# Fitting a minibinder to a PadR family regulator

The surface this binder covers is mostly helical, with exposed aromatic side chains and charged residues around them. It belongs to a PadR family transcriptional regulator from Erysipelotrichales, and the partner is an 85-residue minibinder. Every structure and binding outcome here is computed; nothing has been measured.

Target sequence: MIVNDRFFKFEMLILAILSQHDASSEELLASLQSQNILNIKEGQLLTSLYFFLESHLISKYDMYDDIYYHIEKSGLVRLDTLKRQYQQTTEAIEVILNHEK

Starting binder: SGEEREEFERKLAELKALLDKLMEVVNKLIEAAKGKDDEILEDAKIIKQVVIALQAAADNGKLTPLKDVKAIIEYAEEELEELTQ

Folding the sequences together gives this model.
Amino acid sequence: MIVNDRFFKFEMLILAILSQHDASSEELLASLQSQNILNIKEGQLLTSLYFFLESHLISKYDMYDDIYYHIEKSGLVRLDTLKRQYQQTTEAIEVILNHEK
Amino acid sequence: SGEEREEFERKLAELKALLDKLMEVVNKLIEAAKGKDDEILEDAKIIKQVVIALQAAADNGKLTPLKDVKAIIEYAEEELEELTQ
Repeated sequence: MIVNDRFFKFEMLILAILSQHDASSEELLASLQSQNILNIKEGQLLTSLYFFLESHLISKYDMYDDIYYHIEKSGLVRLDTLKRQYQQTTEAIEVILNHEK
Repeated sequence: SGEEREEFERKLAELKALLDKLMEVVNKLIEAAKGKDDEILEDAKIIKQVVIALQAAADNGKLTPLKDVKAIIEYAEEELEELTQ
């Protein structure tokens, strides 16, 4: 069972986008959905965003008649941890895939 | 408008009820997985953390606007259905 994919699906990608610029939920959804293989629903995205808000990883503010999200220092630390874990997983997979030859 | 405010409060109450049901189901899943399946147990604990965060946001007035409440209701209904099947 892949529970993280249900609730924190694309956690690293959401935080990575916010690390580059603040964004509204609509902008985040569009960015993630533009990668044809990434199928995220608005409810899943918002659930992740409100979890990040309650965990103090991000903040939100009103501007241009919309709500925008901003990554905080703790969110940047979390993103760095996720990137390292992703790199370690990717390296392990590559070893296994190439070793079978 | 007062009609919009009434719909918001009704939907927020609906979401809170769904989150209560999700919490009940996830706690049962945690008890069932203890000592039997560490992966399911850790997954259930993560779901519980998410539910706690949504409950806090709802209780502290942080779930605005109505659009967000409706979208999260859909998420909660889907997750409850999957966890009870």

Swaps always refer to the binder, and each variant is built on the current lead and compared with it.

## Helices 2 and 3 against the target's aromatic face

Judge the I40F/E79L variant: does predicted binding drop? No, it holds steady. On helix 2, Phe40 finds target Met1. On helix 3, Leu79 still touches target Phe7 but cannot keep glutamate's salt bridge to target Arg6. Gain and loss may cancel, and the starting design stays.

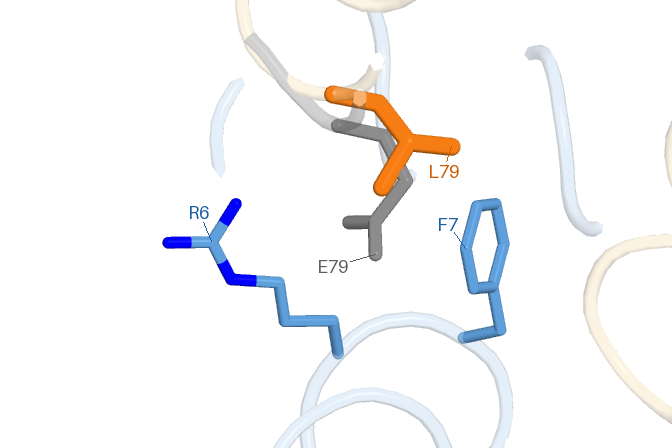
E79L beside target Arg6 and Phe7, with the old side chain gray, the new one orange and target residues blue. Throughout, dashed lines are the polar contacts of just the one model drawn; the text follows the consensus of the predictions, so the two can differ.

Does Q49W/V50I improve or worsen predicted binding? It worsens it. Trp49 lies against target Phe51, which glutamine only grazed, but Ile50 keeps just target Phe7 where valine also reached Phe8. Binder Tyr75 and Glu79 lose target Phe7, suggesting that the extra bulk on helix 2 unsettles helix 3.

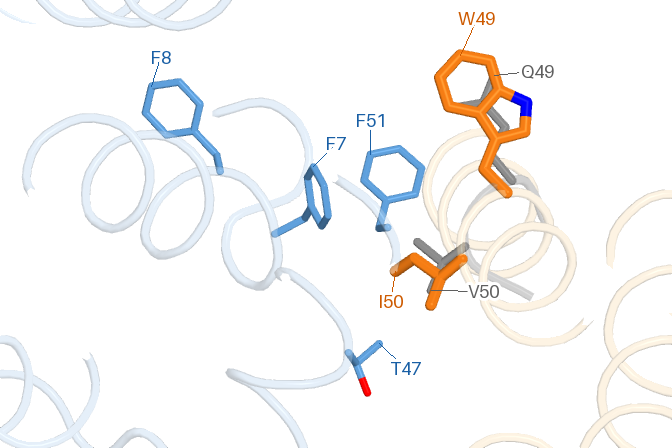
Q49W/V50I with target Phe7, Phe8, Thr47 and Phe51.

True or false: K67R/Y75I strengthens binding. True, predicted binding improves greatly. Position 67 loses its salt bridge to target Glu42, while position 75 trades target Phe7 for Lys41 and Gln44, keeping Gly43. The binder shifts, bringing its Ile46 onto target Phe51 and its Val50 onto target Tyr50 and Phe51. This greasy pairing may explain the gain, though neither swap can be credited alone. The variant becomes the current lead.

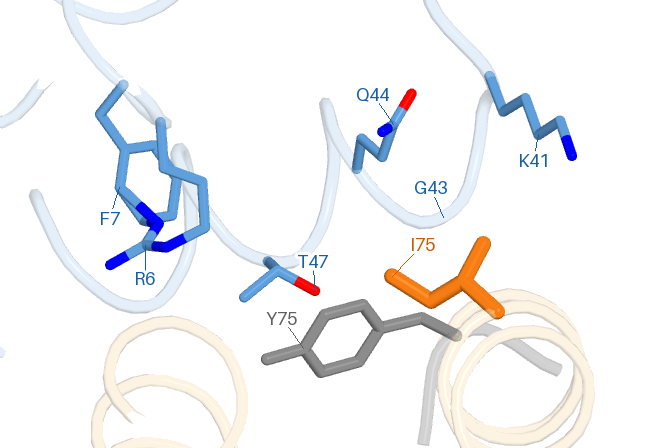
Y75I among target Phe7, Lys41, Gly43 and Gln44.

What happens to binding in the E42D/D43N/I75F/E78L variant? It is predicted to fall sharply. Position 42 stays out of contact, Asn43 leaves target Arg6, and Leu78 gives up a salt bridge to target Lys41. Phe75 reaches target Phe7 and Thr47, and the binder shifts, undoing the new contacts of its Ile46 and Val50.

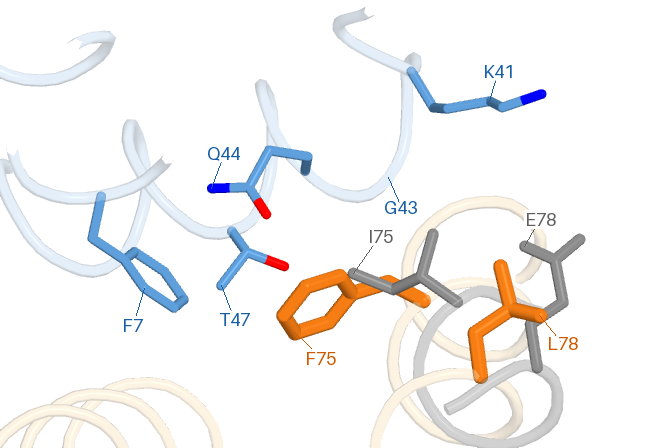
I75F/E78L near target Phe7, Lys41, Gly43, Gln44 and Thr47.

Suppose someone swaps in E24T/I46K: is that an upgrade? No, the prediction is more of a wash. Position 24, on helix 1, has no steady contact either way. Lys46 keeps isoleucine's contact with target Phe51 and adds Phe8, so its long carbon stem probably stands in for a hydrophobic side chain.

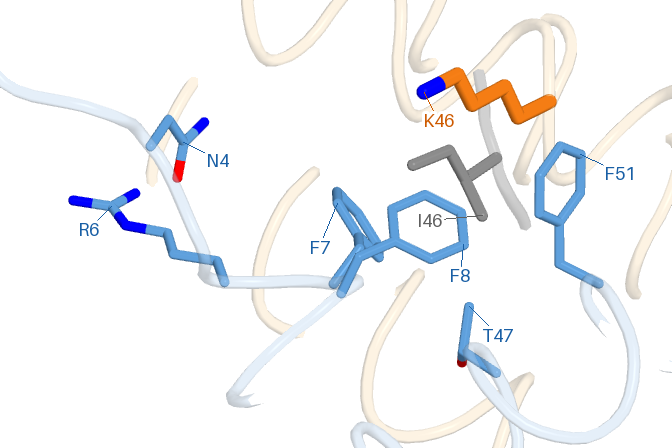
I46K beside target Phe7, Phe8 and Phe51.

Would trading the current lead for D43E/Q49R/K62R/E74K improve our hit? No, it is modelled as a lateral change. Arg49 rests on target Phe51 and forms a salt bridge with target Glu54, while Glu43 only brushes the target Arg6 that aspartate lay against. Positions 62 and 74 remain unengaged. An added salt bridge does not guarantee a gain.

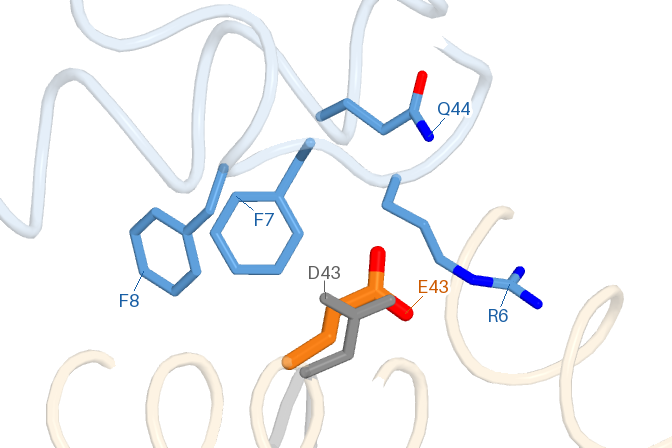
D43E with target Arg6, Phe7, Phe8 and Gln44.

## The surface around target Leu46 and Tyr50

Judge D68V/A71N: does predicted binding drop? Yes, steeply. Val68 still meets target Leu46 but cannot make aspartate's hydrogen bond to target Tyr50. Asn71 leaves alanine's spot on target Glu42 and bonds to the backbone of target Gly43, and the binder shifts. Losing the polar partner of that tyrosine is one plausible cause.

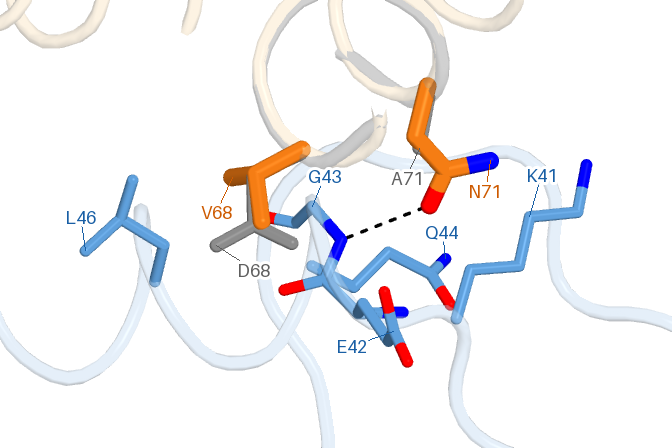
D68V/A71N near target Lys41, Glu42, Gly43 and Leu46, with the old binder laid onto the new pose.

Is I46F/V50A expected to help or hurt binding? It hurts badly. Phe46 spreads from target Phe51 across Phe7, Thr47 and Ser48, but Ala50 loses valine's hold on target Tyr50 and Phe51. A larger neighbor apparently cannot make up for the missing branched side chain.

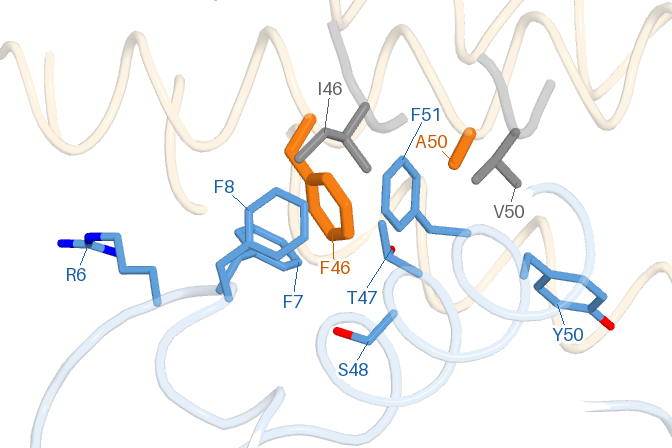
I46F/V50A with target Phe7, Thr47, Ser48, Tyr50 and Phe51.

True or false: A53L/I72Q strengthens binding. False; predicted binding is far weaker. In the current lead, Ala53 sits against target Glu54 and Ile72 against target Leu46. The variant has no reliable modelled placement, so crowding at 53 and a polar group facing that leucine are only guesses at the cause.

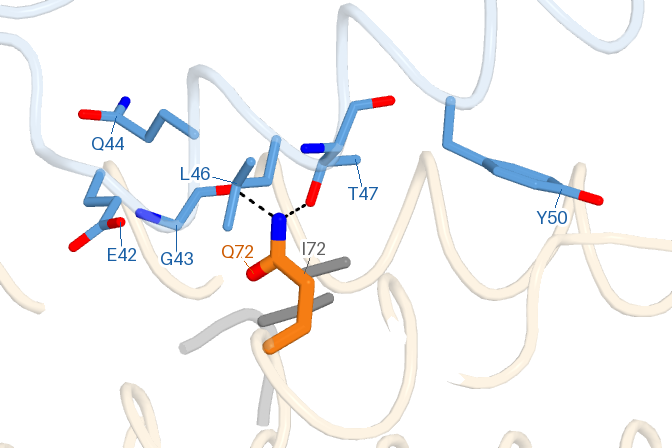
I72Q with target Gly43, Leu46, Thr47 and Tyr50.

What happens with E42N/L54F? Binding likely goes down a long way. Position 42 again makes no steady contact. Phe54 keeps leucine's contact with target Tyr50 and adds Thr47, but the binder shifts, and its Val50 and Thr64 both lose that tyrosine. The rigid ring may pry its neighbors away.

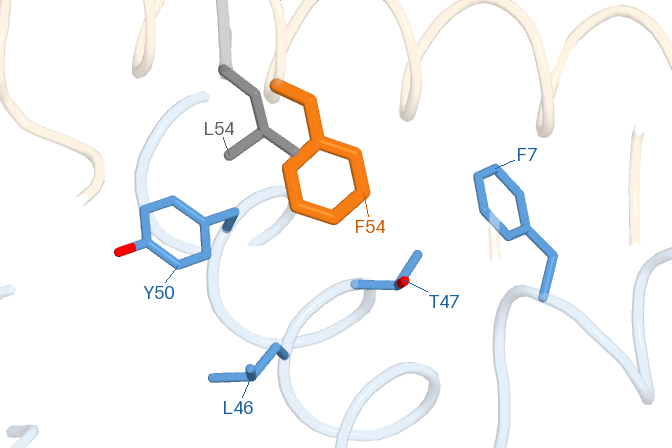
L54F near target Leu46, Thr47 and Tyr50, with the old binder laid onto the new pose.

Suppose we swap in E39H/E42Y/A53M/L54E: an upgrade? No, a large predicted downgrade. His39 removes a like-charge encounter with target Asp5, and Tyr42 finds no partner. Met53 and Glu54 keep their predecessors' contacts, with target Glu54 and Tyr50 respectively. These contacts do not readily explain the loss.

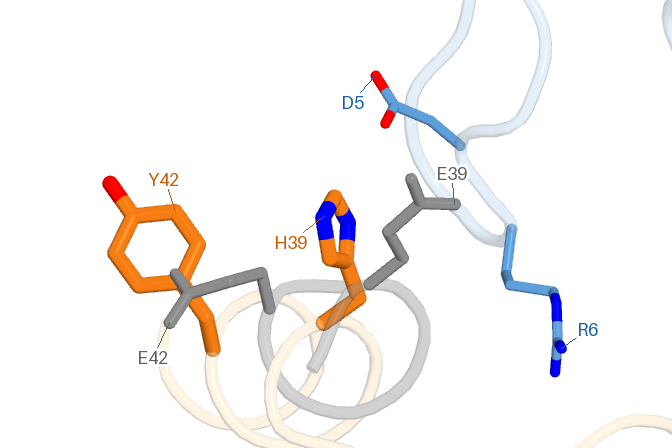
E39H/E42Y beside target Asp5 and Arg6.

Would L54R/E78D be an improvement on the current lead? No, a sideways move in the prediction. Arg54 lies on target Tyr50 as leucine did, perhaps using its flexible stem. The shorter Asp78 loses the salt bridge to target Lys41, which suggests that this bridge is dispensable.

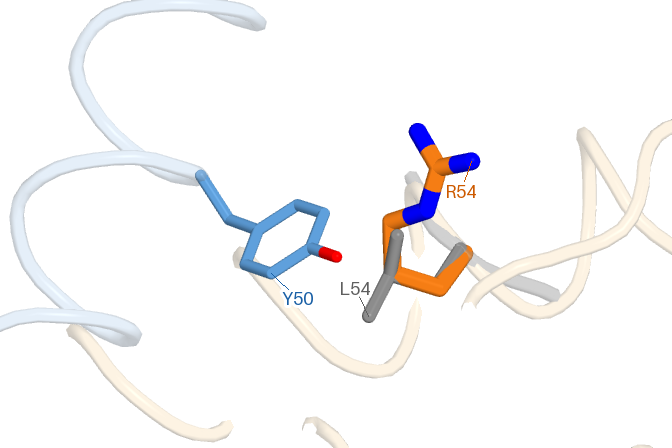
L54R against target Tyr50.

## Helix 3 over target Gly43, and the interface edges

Judge D43A/I46L/D68N/I75A: does predicted binding drop? Yes, it drops. Leu46 retains target Phe51 and Asn68 retains the hydrogen bond to target Tyr50. However, Ala43 exchanges target Arg6 for Phe8, and Ala75 loses target Lys41 and Gln44, touching only Gly43. The two alanines may leave too little side chain at the interface.

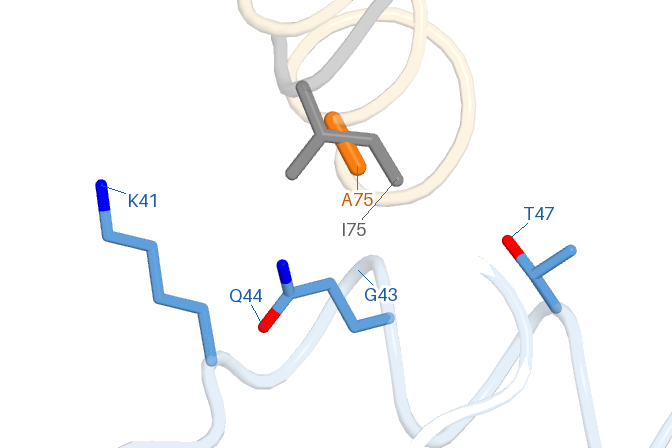
I75A with target Lys41, Gly43, Gln44 and Thr47.

Does L54Y/I75D improve or worsen predicted binding? It worsens it greatly. Tyr54 stays on target Tyr50, but binder Thr64 loses that contact, as it did with Phe54. Asp75 hydrogen-bonds to the backbone of target Gly43 while giving up Lys41 and Gln44. One bond may not repay the cost of taking a charge out of water.

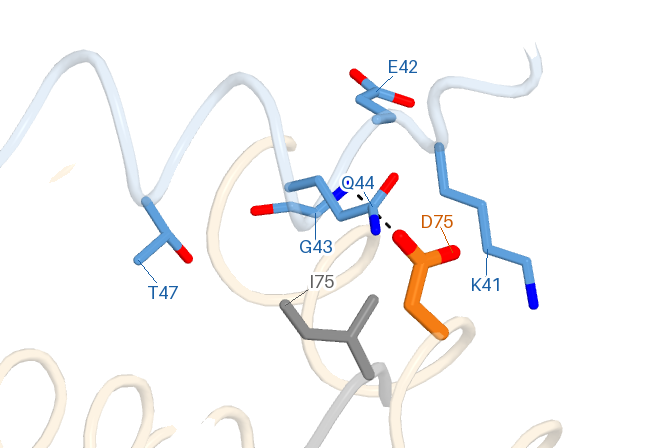
I75D beside target Lys41, Glu42, Gly43 and Gln44.

True or false: E39D/A56R/D68H/I75Y strengthens binding. True, predicted binding improves. Position 39 exchanges its like-charge encounter with target Asp5 for a backbone hydrogen bond with target Asn4, and Arg56 makes no steady contact. His68 keeps target Leu46 and the hydrogen bond to Tyr50 without placing an acid near target Glu42. The restored Tyr75 covers target Gly43 and Gln44. Reduced repulsion may help, but no swap is isolated. All four carry into the new current lead.

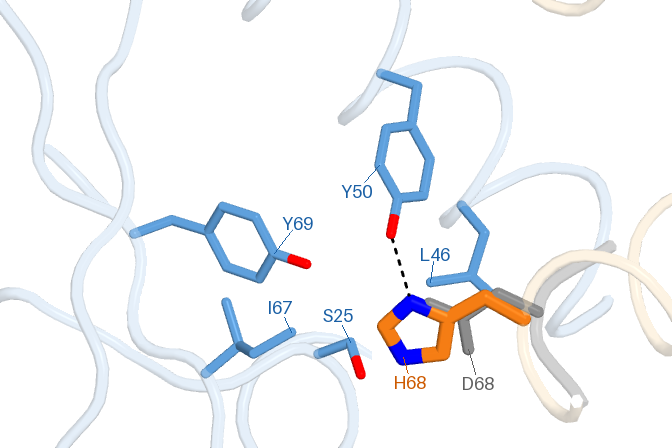
D68H among target Ser25, Leu46, Tyr50, Ile67 and Tyr69.

What happens to binding with R67Q/Y75F? It likely plunges. Binder Arg67 now forms a salt bridge with target Asp66, which glutamine trades for a hydrogen bond to target Glu42. Phe75, lacking the hydroxyl, extends to target Phe7 and Thr47. As in the earlier Phe75 variant, the binder shifts, its Ile46 leaving target Phe51 and its Val50 leaving target Tyr50. The repeat casts suspicion on phenylalanine, though the lost bridge may matter too.

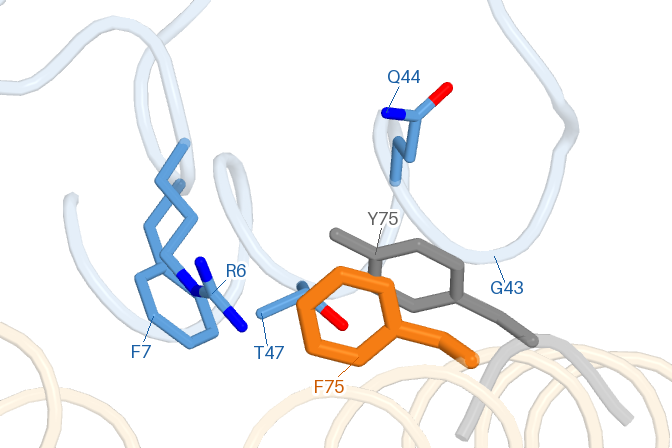
Y75F with target Phe7, Gly43, Gln44 and Thr47.

Suppose someone swaps in D43A/I47L/L54A/R67I: is that an upgrade? No, a major downgrade is predicted. Ala43 and Leu47 both gain target Phe7, but position 43 loses its salt bridge to target Arg6, position 67 loses its bridge to target Asp66, and Ala54 falls short of target Tyr50. The new greasy contacts seem a poor exchange.

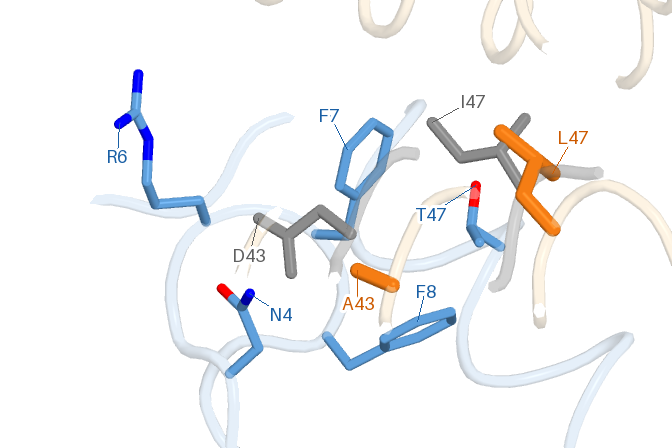
D43A/I47L near target Arg6, Phe7, Phe8 and Thr47.

## The whole interface

The best design is the E39D/A56R/D68H/I75Y variant, which also inherits K67R. With tyrosine back at 75, it differs from the start by E39D/A56R/K67R/D68H. It is predicted to bind far better, with a confidently modelled interface.

Final binder: SGEEREEFERKLAELKALLDKLMEVVNKLIEAAKGKDDDILEDAKIIKQVVIALQRAADNGKLTPLRHVKAIIEYAEEELEELTQ

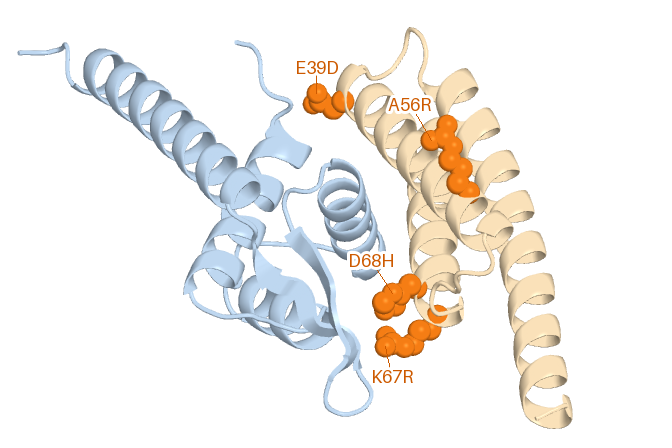
The final complex, target pale blue and binder pale orange, with side chains that differ from the start as orange spheres.

Since swaps always came in groups, the lessons for single positions are inferences. The predictions favor a hydrophobic center: binder Ile46 on target Phe7 and Phe51, Val50 on target Tyr50 and Phe51, Leu54 on target Tyr50, and Ile72 on target Leu46. Long, flexible lysine at 46 or arginine at 54 appears tolerable. Position 68 seems to need a hydrogen-bonding partner for target Tyr50, with histidine in the best design, and position 75 suits tyrosine or isoleucine over target Gly43 and Gln44.

At the edges, the favored design pairs binder Asp43 and Glu79 with target Arg6, binder Arg67 with target Asp66, and binder Asp39 with target Asn4. The predictions argue against alanine at 50, anything bulkier than alanine at 53, aromatic rings at 54, valine at 68, and phenylalanine, alanine or aspartate at 75. Above all, they discourage gaining contacts at the expense of the binder's seat on target Tyr50 and Phe51.